# Tuning a nanobody against an ArpU family regulator

The target is an ArpU family transcriptional regulator from the Bacillus cereus group: MKQLSLLPTIDKETEKKVQKEVINILKEYRALKIYFENAAEQKKEGVILFSRIGELERFNRMKFEQIEKVLQYVLDEEQRNIIVAKYLSNKKCNDDYIYDKLLMNRDKYYKKKKNAFWLIAISLGIM

The starting binder is a nanobody of 113 residues: EVQLVESGGGVVQPGGSLRLSCVASRIDVSLTLTAWYRQTPGNQRDWLATIFRRGSTIYADSVKGRFTVSRDNAKNTVYLQMNSLRPEDTALYYCRDPLRDYWGQGTLVTVSS

Predicted starting complex, target first:
């Protein structure tokens, strides 16, 4: 609850490392979302050839669900719309295009985006 | 089931050093994040450091410059090297996989003269 009050003590190098890892986690979430929504037909082995196949899928499902809860319940609507448009869509867009499309002031956009990254990092226990 | 086991705690003089180990089983430390926390009686767990999957590290200001996280993928182990220890570093130390919320049992570090 009080971790957001600790963010001003984090230096710029640490902030950059956290943002990079959060971006990587979001890319993995996007891949998992596609996998779970479309992948049923891709699992055609009548027999599990390795004893770990089901465990790996359970592990990936748990990761997907945790990230989905953060996006759905922790971010506000504006924060979610930014993260979805920038990192979770199939089309790469620069920030200028996104905040214009979202009808959002530039300064508000970057503040919301930065706070969304911190909320994701804290909620996932990265910090 | 995934297990994380901390070890290496003990009693050390102020200014001394300790290396803690976090041995993982049924999870590959190179494919997940590992974070270190500590807890004193009556307080919440404080985040100390995280090592990311690609090996980069971040630290809380209270330990930056004194503590170092490293990883040995062959031993499936993450280390916390603690240098220049102070009495206020006395705590129960935990490692955690934050993405799956797995915790170790903790290892006690006591810094006293």
């Amino acid at each position: 609850m009080k971790q957001l009050s600790l963010l001003p003590t984090i230096d710029k190098e640490t902030e950059k490392k956290v943002q990079k890892e959060v971006i990587n986690i979001l890319k993995e979430y996007r891949a998992l979302k596609i996998y779970f929504e479309n992948a049923a037909e891709q699992k055609k082995e009548g027999v599990i050839l390795f004893s770990r196949i089901g465990e790996l899928e359970r592990f990936n499902r748990m990761k997907f669900e945790q990230i989905e809860k953060v996006l759905q319940y922790v971010l506000d609507e504006e924060q979610r719309n930014i993260i979805v448009a920038k990192y979770l869509s199939n089309k790469k867009c620069n920030d200028d295009y996104i905040y214009d499309k979202l009808l959002m002031n530039r300064d508000k956009y970057y503040k919301k985006k930065k706070n969304a990254f911190w909320l994701i990092a804290i909620s996932l226990g990265i910090m | 089931e995934v297990q994380l086991v901390e070890s290496g705690g003990g009693v050390v003089q102020p200014g001394g050093s300790l290396r803690l180990s976090c041995v993982a089983s049924r999870i590959d430390v190179s494919l997940t994040l590992t974070a270190w926390y500590r807890q004193t009686p009556g307080n919440q767990r404080d985040w100390l450091a995280t090592i990311f999957r690609r090996g980069s590290t971040i630290y809380a200001d209270s330990v930056k410059g004194r503590f170092t996280v490293s990883r040995d993928n062959a031993k499936n182990t993450v280390y916390l090297q603690m240098n220049s220890l102070r009495p206020e570093d006395t705590a129960l130390y935990y490692c955690r996989d934050p993405l799956r919320d797995y915790w170790g049992q903790g290892t006690l570090v006591t810094v006293s003269s």

All structures and binding outcomes here are computed rather than measured. Residues are numbered sequentially along each chain, without an antibody numbering scheme.

The site combines helices and loops. The nanobody's CDR2 loop lies against a target helix carrying Thr14, Lys17, Val18 and Glu21. The target's tail, Gly125 through Met127, meets both the CDR loops and the framework, while CDR3 also reaches target Phe59 on another helical stretch.

Each candidate mutates the baseline, meaning the best design so far, and is compared with it.

## 1. Ile58Thr/Arg100Asn

Binder Ile58 rests against target Thr14, Lys17 and Val18. Binder Arg100 touches target Phe59, near the similarly charged Lys63. Would Ile58Thr/Arg100Asn hurt the predicted grip?

Result: Yes, predicted binding weakens sharply. No reliable pose emerges, and the loss cannot be assigned to either mutation alone.

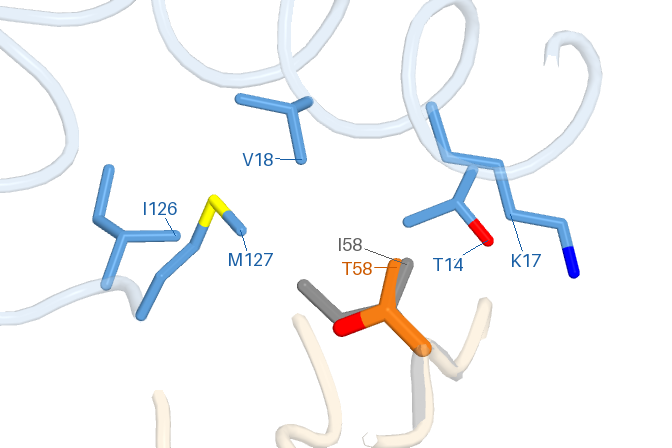
Ile58Thr is laid onto the baseline pose, with the old side chain gray, the new one orange, and target residues including Thr14, Lys17 and Val18 blue. The close-ups each come from a single predicted structure, whose polar contacts are dashed; the description keeps to bonds found in a majority of the models.

## 2. Ser56Asn

Ser56, in CDR2, only grazes target Lys17. Does predicted binding get better or worse with Ser56Asn?

Result: Much worse, most likely. The candidate has no dependable placement. Asparagine may be too large here, though serine's faint contact does not explain so large a drop.

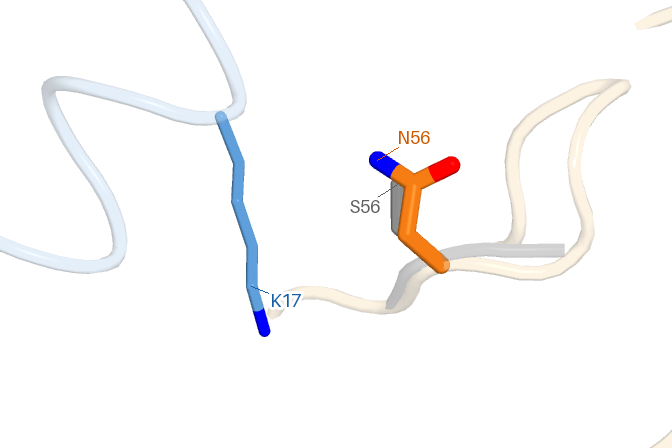
Ser56Asn is overlaid on the baseline pose beside target Lys17.

## 3. Phe52Lys/Arg100His

Phe52, in CDR2, lies against target Lys17, Glu21 and Ile126, while binder Arg100 meets target Phe59. Is Phe52Lys/Arg100His likely to hurt the interaction?

Result: Yes, it is predicted to hurt badly. The binding geometry becomes uncertain. Trading an aromatic ring for a charge beside target Ile126 could cost nonpolar packing, but the histidine may also contribute.

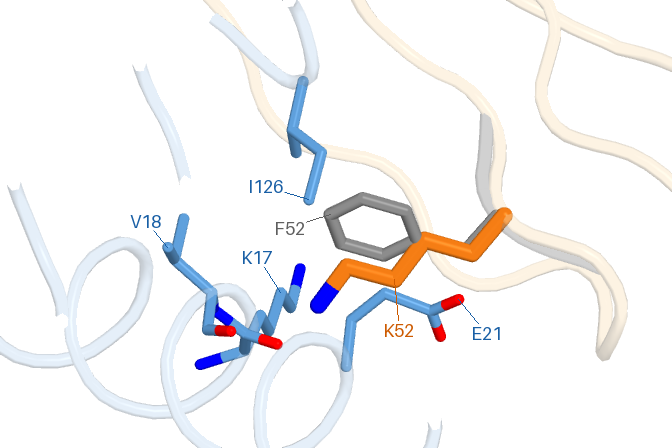
Phe52Lys is placed on the baseline pose among target Lys17, Val18, Glu21 and Ile126.

## 4. Ile58Ser/Pro98Thr

Binder Ile58 covers target Thr14, Lys17 and Val18, and Pro98 in CDR3 sits against target Gly125. Is Ile58Ser/Pro98Thr predicted to bind better than the baseline, worse, or the same?

Result: Far worse, by prediction. No convincing complex appears. Both mutations put a hydroxyl where a nonpolar side chain made contact, and either could be responsible.

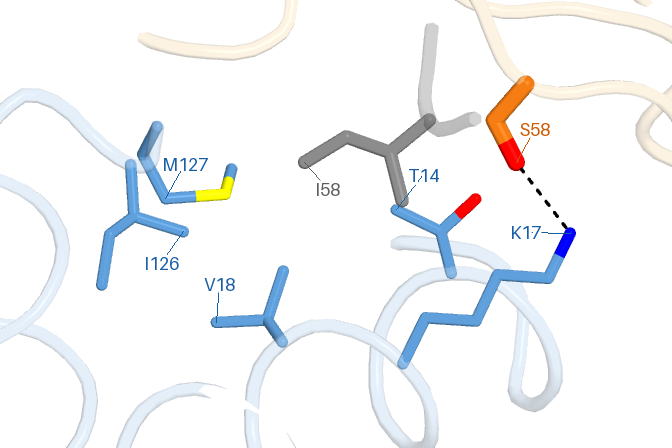
Ile58Ser is shown with target Thr14, Lys17, Val18, Ile126 and Met127.

## 5. Pro98Ile

This candidate changes only binder Pro98, the neighbor of target Gly125. Should Pro98Ile count as a predicted downgrade?

Result: Yes, a downgrade in modelled binding. Its position on the target is unresolved. Proline restrains the backbone, and isoleucine, which branches close to the backbone, may fit this loop's shape less well.

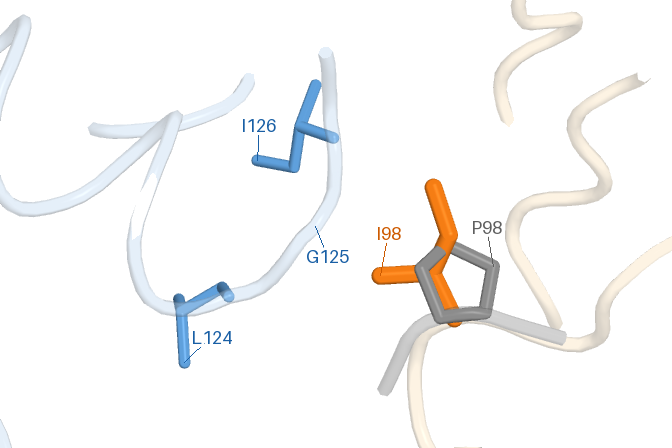
Pro98Ile is superimposed on the baseline pose near target Leu124, Gly125 and Ile126.

## 6. Pro98Leu

Leucine now replaces the same binder proline beside target Gly125. Where do the predictions put Pro98Leu: stronger binder, weaker binder, or no change?

Result: Essentially no predicted change, so the starting design stays the baseline. The nanobody adopts another pose, with its Leu98 against target Ile10. That arrangement may offset what is lost, so the tie does not show that leucine fits the original one.

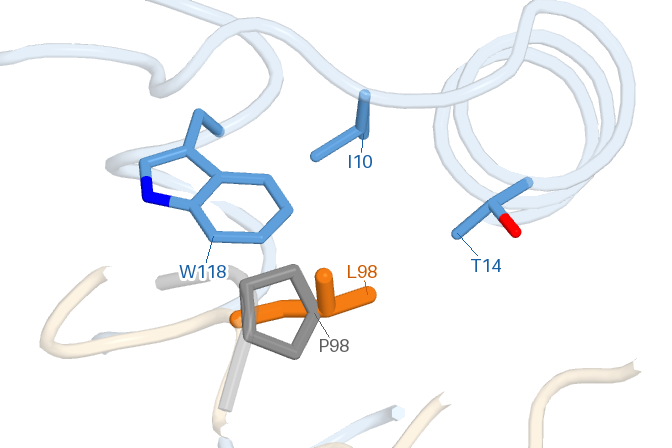
Pro98Leu appears near target Ile10, Thr14 and Trp118, with the old binder laid onto the new pose.

## 7. Arg53Leu/Arg96Phe

Arg53, in CDR2, forms salt bridges with target Glu21 and Glu28, although it is near the positive Lys63. Arg96, in CDR3, brushes target Gly125. Would Arg53Leu/Arg96Phe loosen the modelled grip?

Result: Yes, it is expected to weaken greatly. No trustworthy pose is found. Leucine cannot form those salt bridges, but this pair does not isolate their importance.

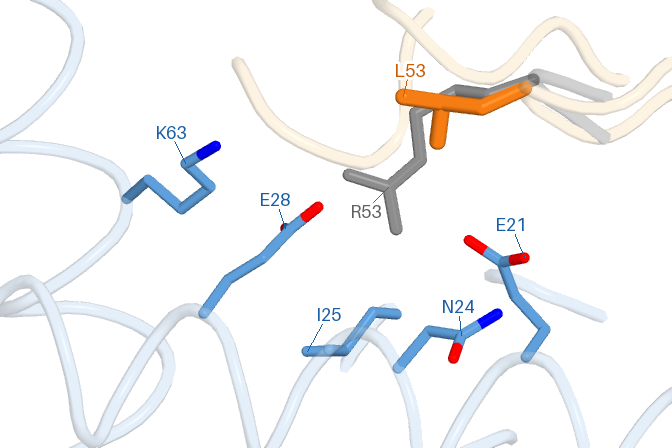
Arg53Leu is set on the baseline pose near target Glu21, Glu28 and Lys63.

## 8. Ile58Thr

Here binder Ile58, which contacts target Thr14, Lys17 and Val18, changes on its own. Does Ile58Thr make predicted binding better or worse?

Result: Most likely far worse, with no clear docking arrangement. This mutation is thus damaging even without Arg100Asn. Threonine keeps isoleucine's branching but is shorter and more polar, suggesting that this patch needs nonpolar coverage.

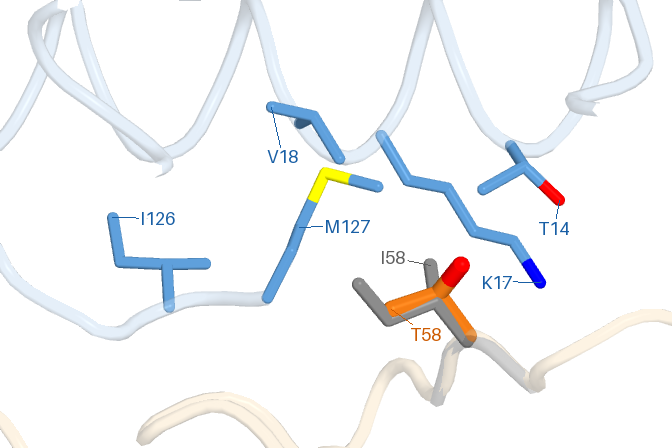
Ile58Thr is overlaid on the baseline pose against target Thr14, Lys17 and Val18.

## 9. Phe52Val/Arg96Asn

Binder Phe52 contacts target Lys17, Glu21 and Ile126, while binder Arg96 just reaches target Gly125. Is Phe52Val/Arg96Asn likely to harm the interaction?

Result: Yes, the predicted harm is large. The nanobody cannot be placed reliably. Valine is nonpolar but lacks the ring's reach, which may matter alongside the loss of arginine.

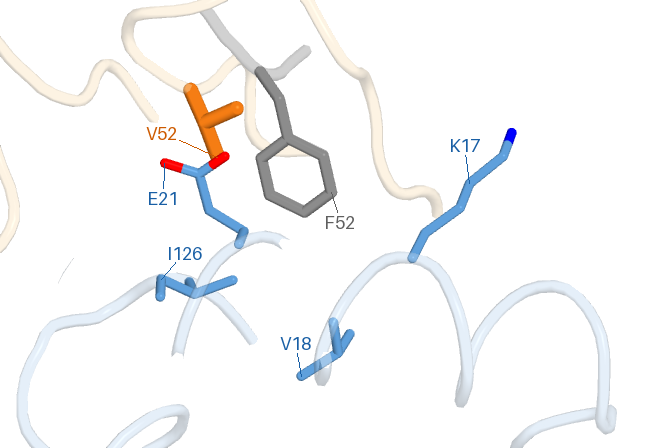
Phe52Val is shown with target Lys17, Val18, Glu21 and Ile126.

## 10. Ile58His

Histidine replaces binder Ile58 over target Thr14, Lys17 and Val18. Is modelled binding with Ile58His better, worse, or the same?

Result: Much worse in the model, and without a credible pose. A polar ring serves no better than threonine as a stand-in for isoleucine, whose hydrocarbon shape probably suits target Val18 and the carbon stem of Lys17.

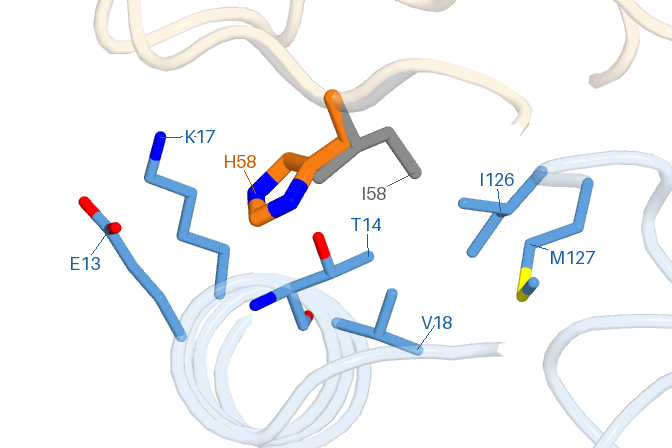
Ile58His is laid onto the baseline pose near target Glu13, Thr14, Lys17 and Val18.

## 11. Arg96Phe

Binder Arg96 makes only glancing contact with target Gly125. Should Arg96Phe alone be considered a predicted downgrade?

Result: Yes, a steep predicted downgrade. The complex is poorly defined, and direct contacts do not explain why. Arginine may help support CDR3. Since this mutation suffices for a large loss, candidate 7 says little about Arg53Leu.

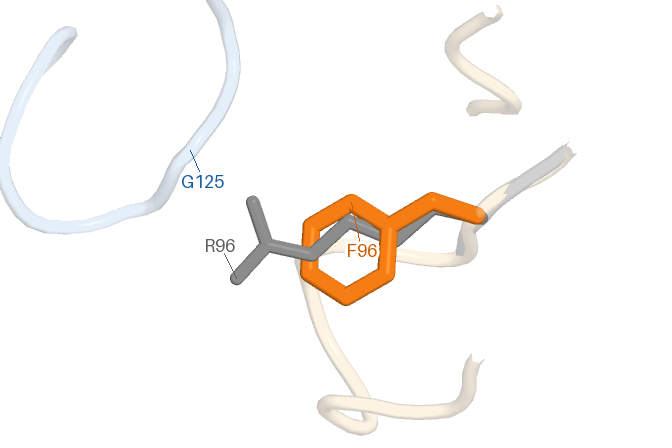
Arg96Phe is placed on the baseline pose beside target Gly125.

## 12. Thr50Met/Phe52His

Thr50, in CDR2, hydrogen-bonds to the backbone of target Ile126. Binder Phe52 touches that residue along with target Lys17 and Glu21. Is Thr50Met/Phe52His predicted to be stronger, weaker, or unchanged?

Result: A much weaker binder, as computed. No pose is convincing. Methionine lacks threonine's hydroxyl and histidine is more polar than phenylalanine, so either could disturb the hold on the target's tail.

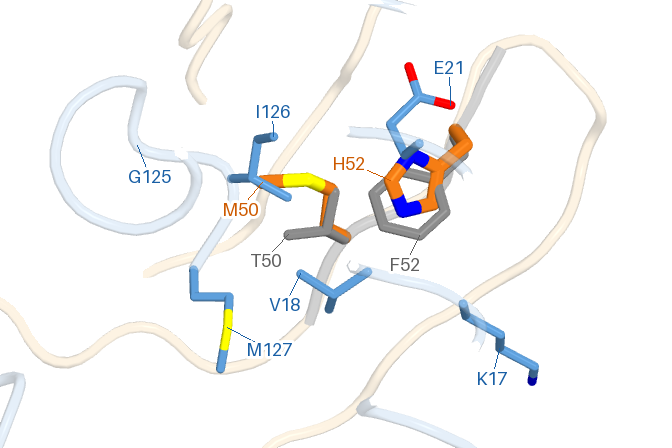
Thr50Met/Phe52His is overlaid on the baseline pose near target Lys17, Glu21 and Ile126.

## 13. Val29Leu/Ser30Tyr

Val29 and Ser30 sit in CDR1, and neither has a consistent target contact. Would Val29Leu/Ser30Tyr hurt the predicted grip?

Result: No, predicted binding improves, and both mutations enter the baseline. Neither new side chain touches the target consistently. Elsewhere, binder Leu31 gains contact with target Phe59, and framework Tyr37 meets target Met127 and hydrogen-bonds to its backbone. The benefit may be indirect, perhaps through a reshaped CDR1, and neither mutation can be credited alone.

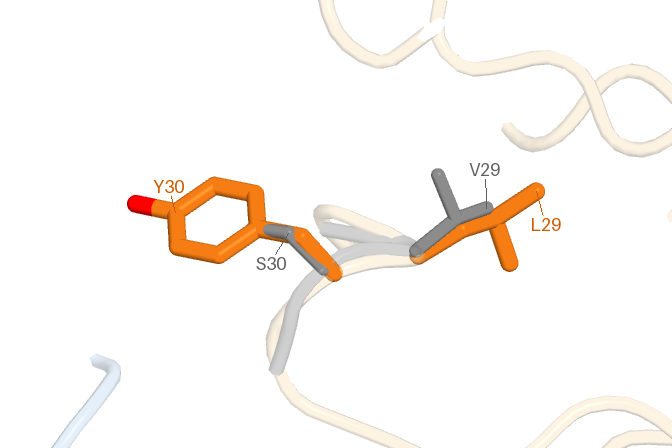
Val29Leu/Ser30Tyr is shown with the old binder laid onto the new pose and no target residue close enough to draw.

## 14. Phe52Leu/Pro98Ala

In the new baseline, binder Phe52 contacts target Glu21 and Ile126. Binder Pro98 touches target Gly125, and its backbone hydrogen-bonds to target Gln66. Does Phe52Leu/Pro98Ala make predicted binding better or worse?

Result: Far worse, most likely. The pose changes, leaving binder Leu52 against target Val18 and binder Ala98 skimming target Thr9. The smaller side chains may fail to support the earlier arrangement, though their effects cannot be separated.

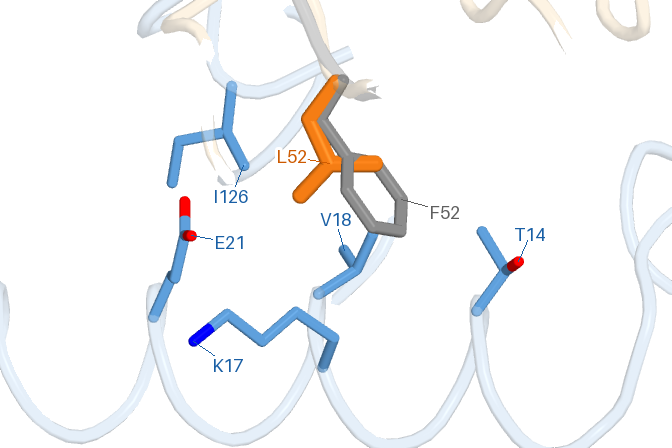
Phe52Leu appears near target Val18, Glu21 and Ile126, with the old binder aligned to the new pose.

## 15. Thr32Trp

Thr32, in CDR1, has no lasting contact with the target. Is Thr32Trp likely to hurt the interaction?

Result: No, it is predicted to help, and it joins Val29Leu/Ser30Tyr in the baseline. Binder Trp32 nestles against target Ile25, Phe59, Lys63, Ile67 and Leu124. Its broad ring probably fills a largely hydrophobic hollow that threonine cannot reach.

Binder Tyr30 now also meets target Glu55, Leu56 and Phe59. In exchange, binder Ile27 and Leu31 leave target Phe59, and binder Tyr37 loses its hydrogen bond to target Met127.

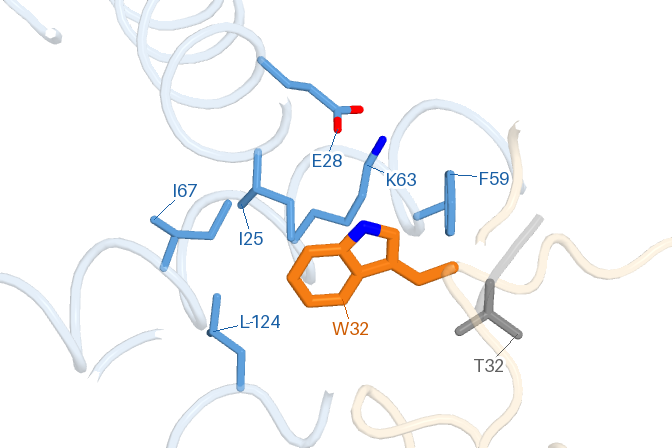
Thr32Trp is shown among target Ile25, Glu28, Phe59, Lys63, Ile67 and Leu124.

## 16. Asp28Trp/Tyr30Asp

In CDR1, Asp28 lightly touches target Glu55, while binder Tyr30 lies across target Glu55, Leu56 and Phe59. Is Asp28Trp/Tyr30Asp expected to bind better, worse, or the same?

Result: Worse, by prediction. Binder Trp28 contacts target Ser51, Arg52 and Glu55, and binder Asp30 forms a salt bridge with target Arg52. Binder Leu31 returns to target Phe59, while binder Arg53 pairs with target Glu28 but approaches the positive Lys63.

Meanwhile, binder Trp32 loses target Leu124, binder Tyr37 loses target Met127, and binder Arg54 loses its salt bridge to target Glu21. The new contacts apparently do not repay these losses and the missing tyrosine.

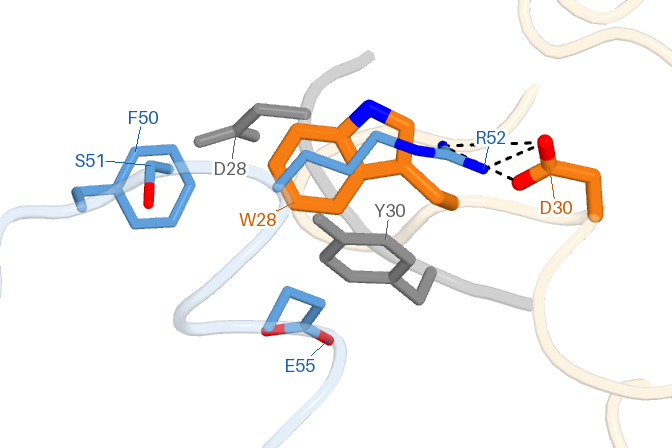
Asp28Trp/Tyr30Asp appears near target Phe50, Ser51, Arg52 and Glu55, with the old binder laid onto the new pose.

## 17. Thr50Tyr

Binder Thr50 still hydrogen-bonds to the backbone of target Ile126. Is Thr50Tyr a predicted downgrade from the baseline?

Result: Yes, a major downgrade in computed binding, with no secure placement. Tyrosine has a hydroxyl too, but carries it much farther out, probably breaking the bond and crowding the target's tail.

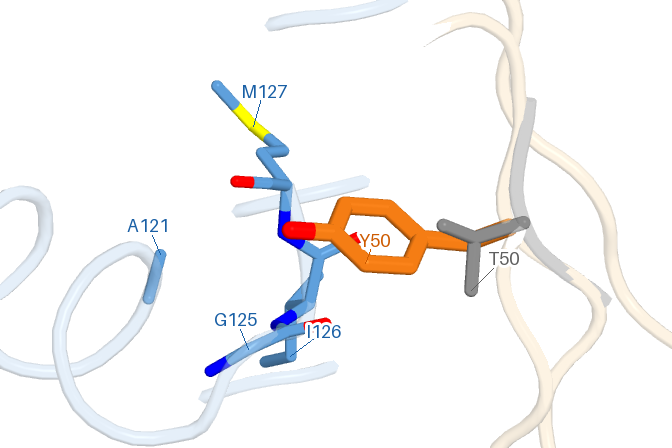
Thr50Tyr is set on the baseline pose near target Ala121, Gly125, Ile126 and Met127.

## 18. Ser56Arg

In this baseline, binder Ser56 hydrogen-bonds to target Glu21. Which prediction fits Ser56Arg: stronger, weaker, or no change?

Result: A far weaker predicted binder, whose pose is uncertain. Although arginine could in principle pair with glutamate, this result and Ser56Asn both suggest that the position needs a small side chain.

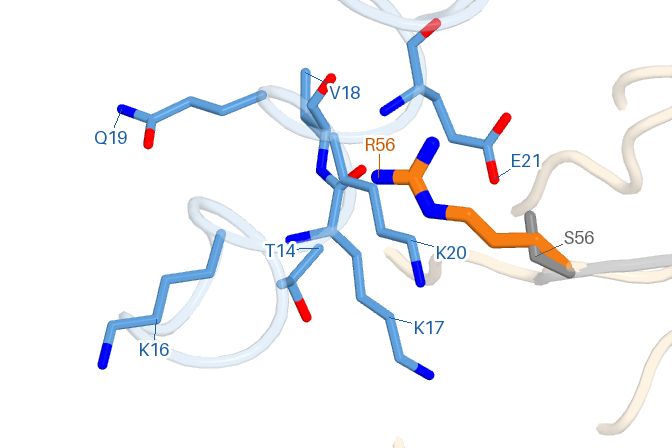
Ser56Arg is overlaid on the baseline pose near target Lys16, Lys17, Lys20 and Glu21.

## 19. Arg100Ile

Binder Arg100 now only brushes target Met62. Would Arg100Ile hurt the modelled grip?

Result: Yes, it is expected to weaken binding, so the baseline stands. The pose shifts, and binder Ile100 meets target Phe59 and Lys63. Binder Val2 and Trp47 gain packing against target Phe59 and Ile126, respectively, while binder Tyr37 trades target Met127 for a hydrogen bond to the Gly125 backbone. Binder Trp32 loses target Phe59 and Leu124, which may outweigh those gains.

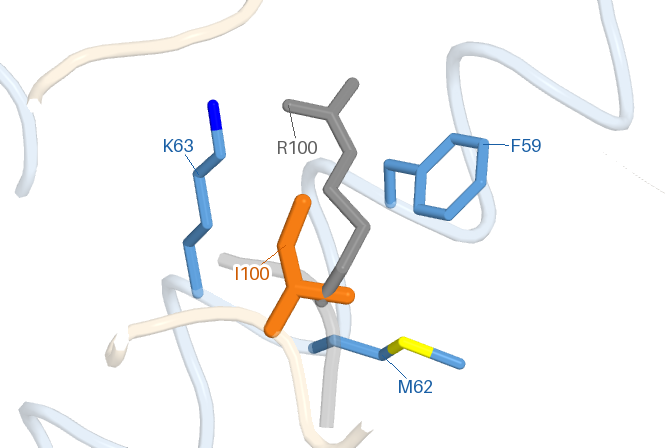
Arg100Ile appears near target Phe59, Met62 and Lys63, with the old binder aligned to the new pose.

## What this target wants from a binder

The best design carries Val29Leu/Ser30Tyr/Thr32Trp: EVQLVESGGGVVQPGGSLRLSCVASRIDLYLWLTAWYRQTPGNQRDWLATIFRRGSTIYADSVKGRFTVSRDNAKNTVYLQMNSLRPEDTALYYCRDPLRDYWGQGTLVTVSS

It is predicted to bind far better than the starting nanobody, and its interface is modelled with confidence.

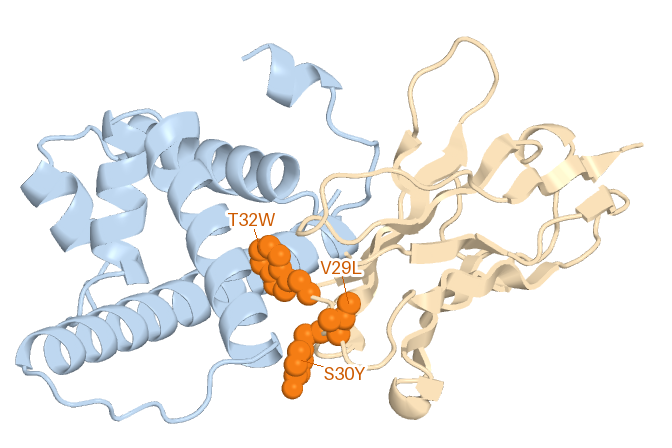
The final complex shows the target in pale blue, the binder in pale orange, and the Val29Leu/Ser30Tyr/Thr32Trp side chains as orange spheres.

The predictions favor aromatic bulk in CDR1. The clearest case is binder Trp32, against target Ile25, Phe59, Lys63, Ile67 and Leu124. Binder Leu29 and Tyr30, which arrive as a pair, extend the interface toward target Glu55.

In CDR2, they favor nonpolar Ile58 over target Thr14, Lys17 and Val18, small Ser56 beside target Glu21, and compact Thr50 with its hydroxyl at the backbone of target Ile126. Aromatic Phe52 also looks worth keeping, although it is never mutated alone. The framework completes the modelled interface: its Tyr37 and Trp47 hold the target's tail, while its Asp61 and Lys64 meet the region around target Asp11.

The predictions argue against polar replacements at binder position 58, larger residues at 50 or 56, and phenylalanine at 96. No tested change improves on binder Pro98 or Arg100. They also caution against adding contacts at the expense of the packing around binder Trp32, since both candidates that make this trade are predicted to bind less well.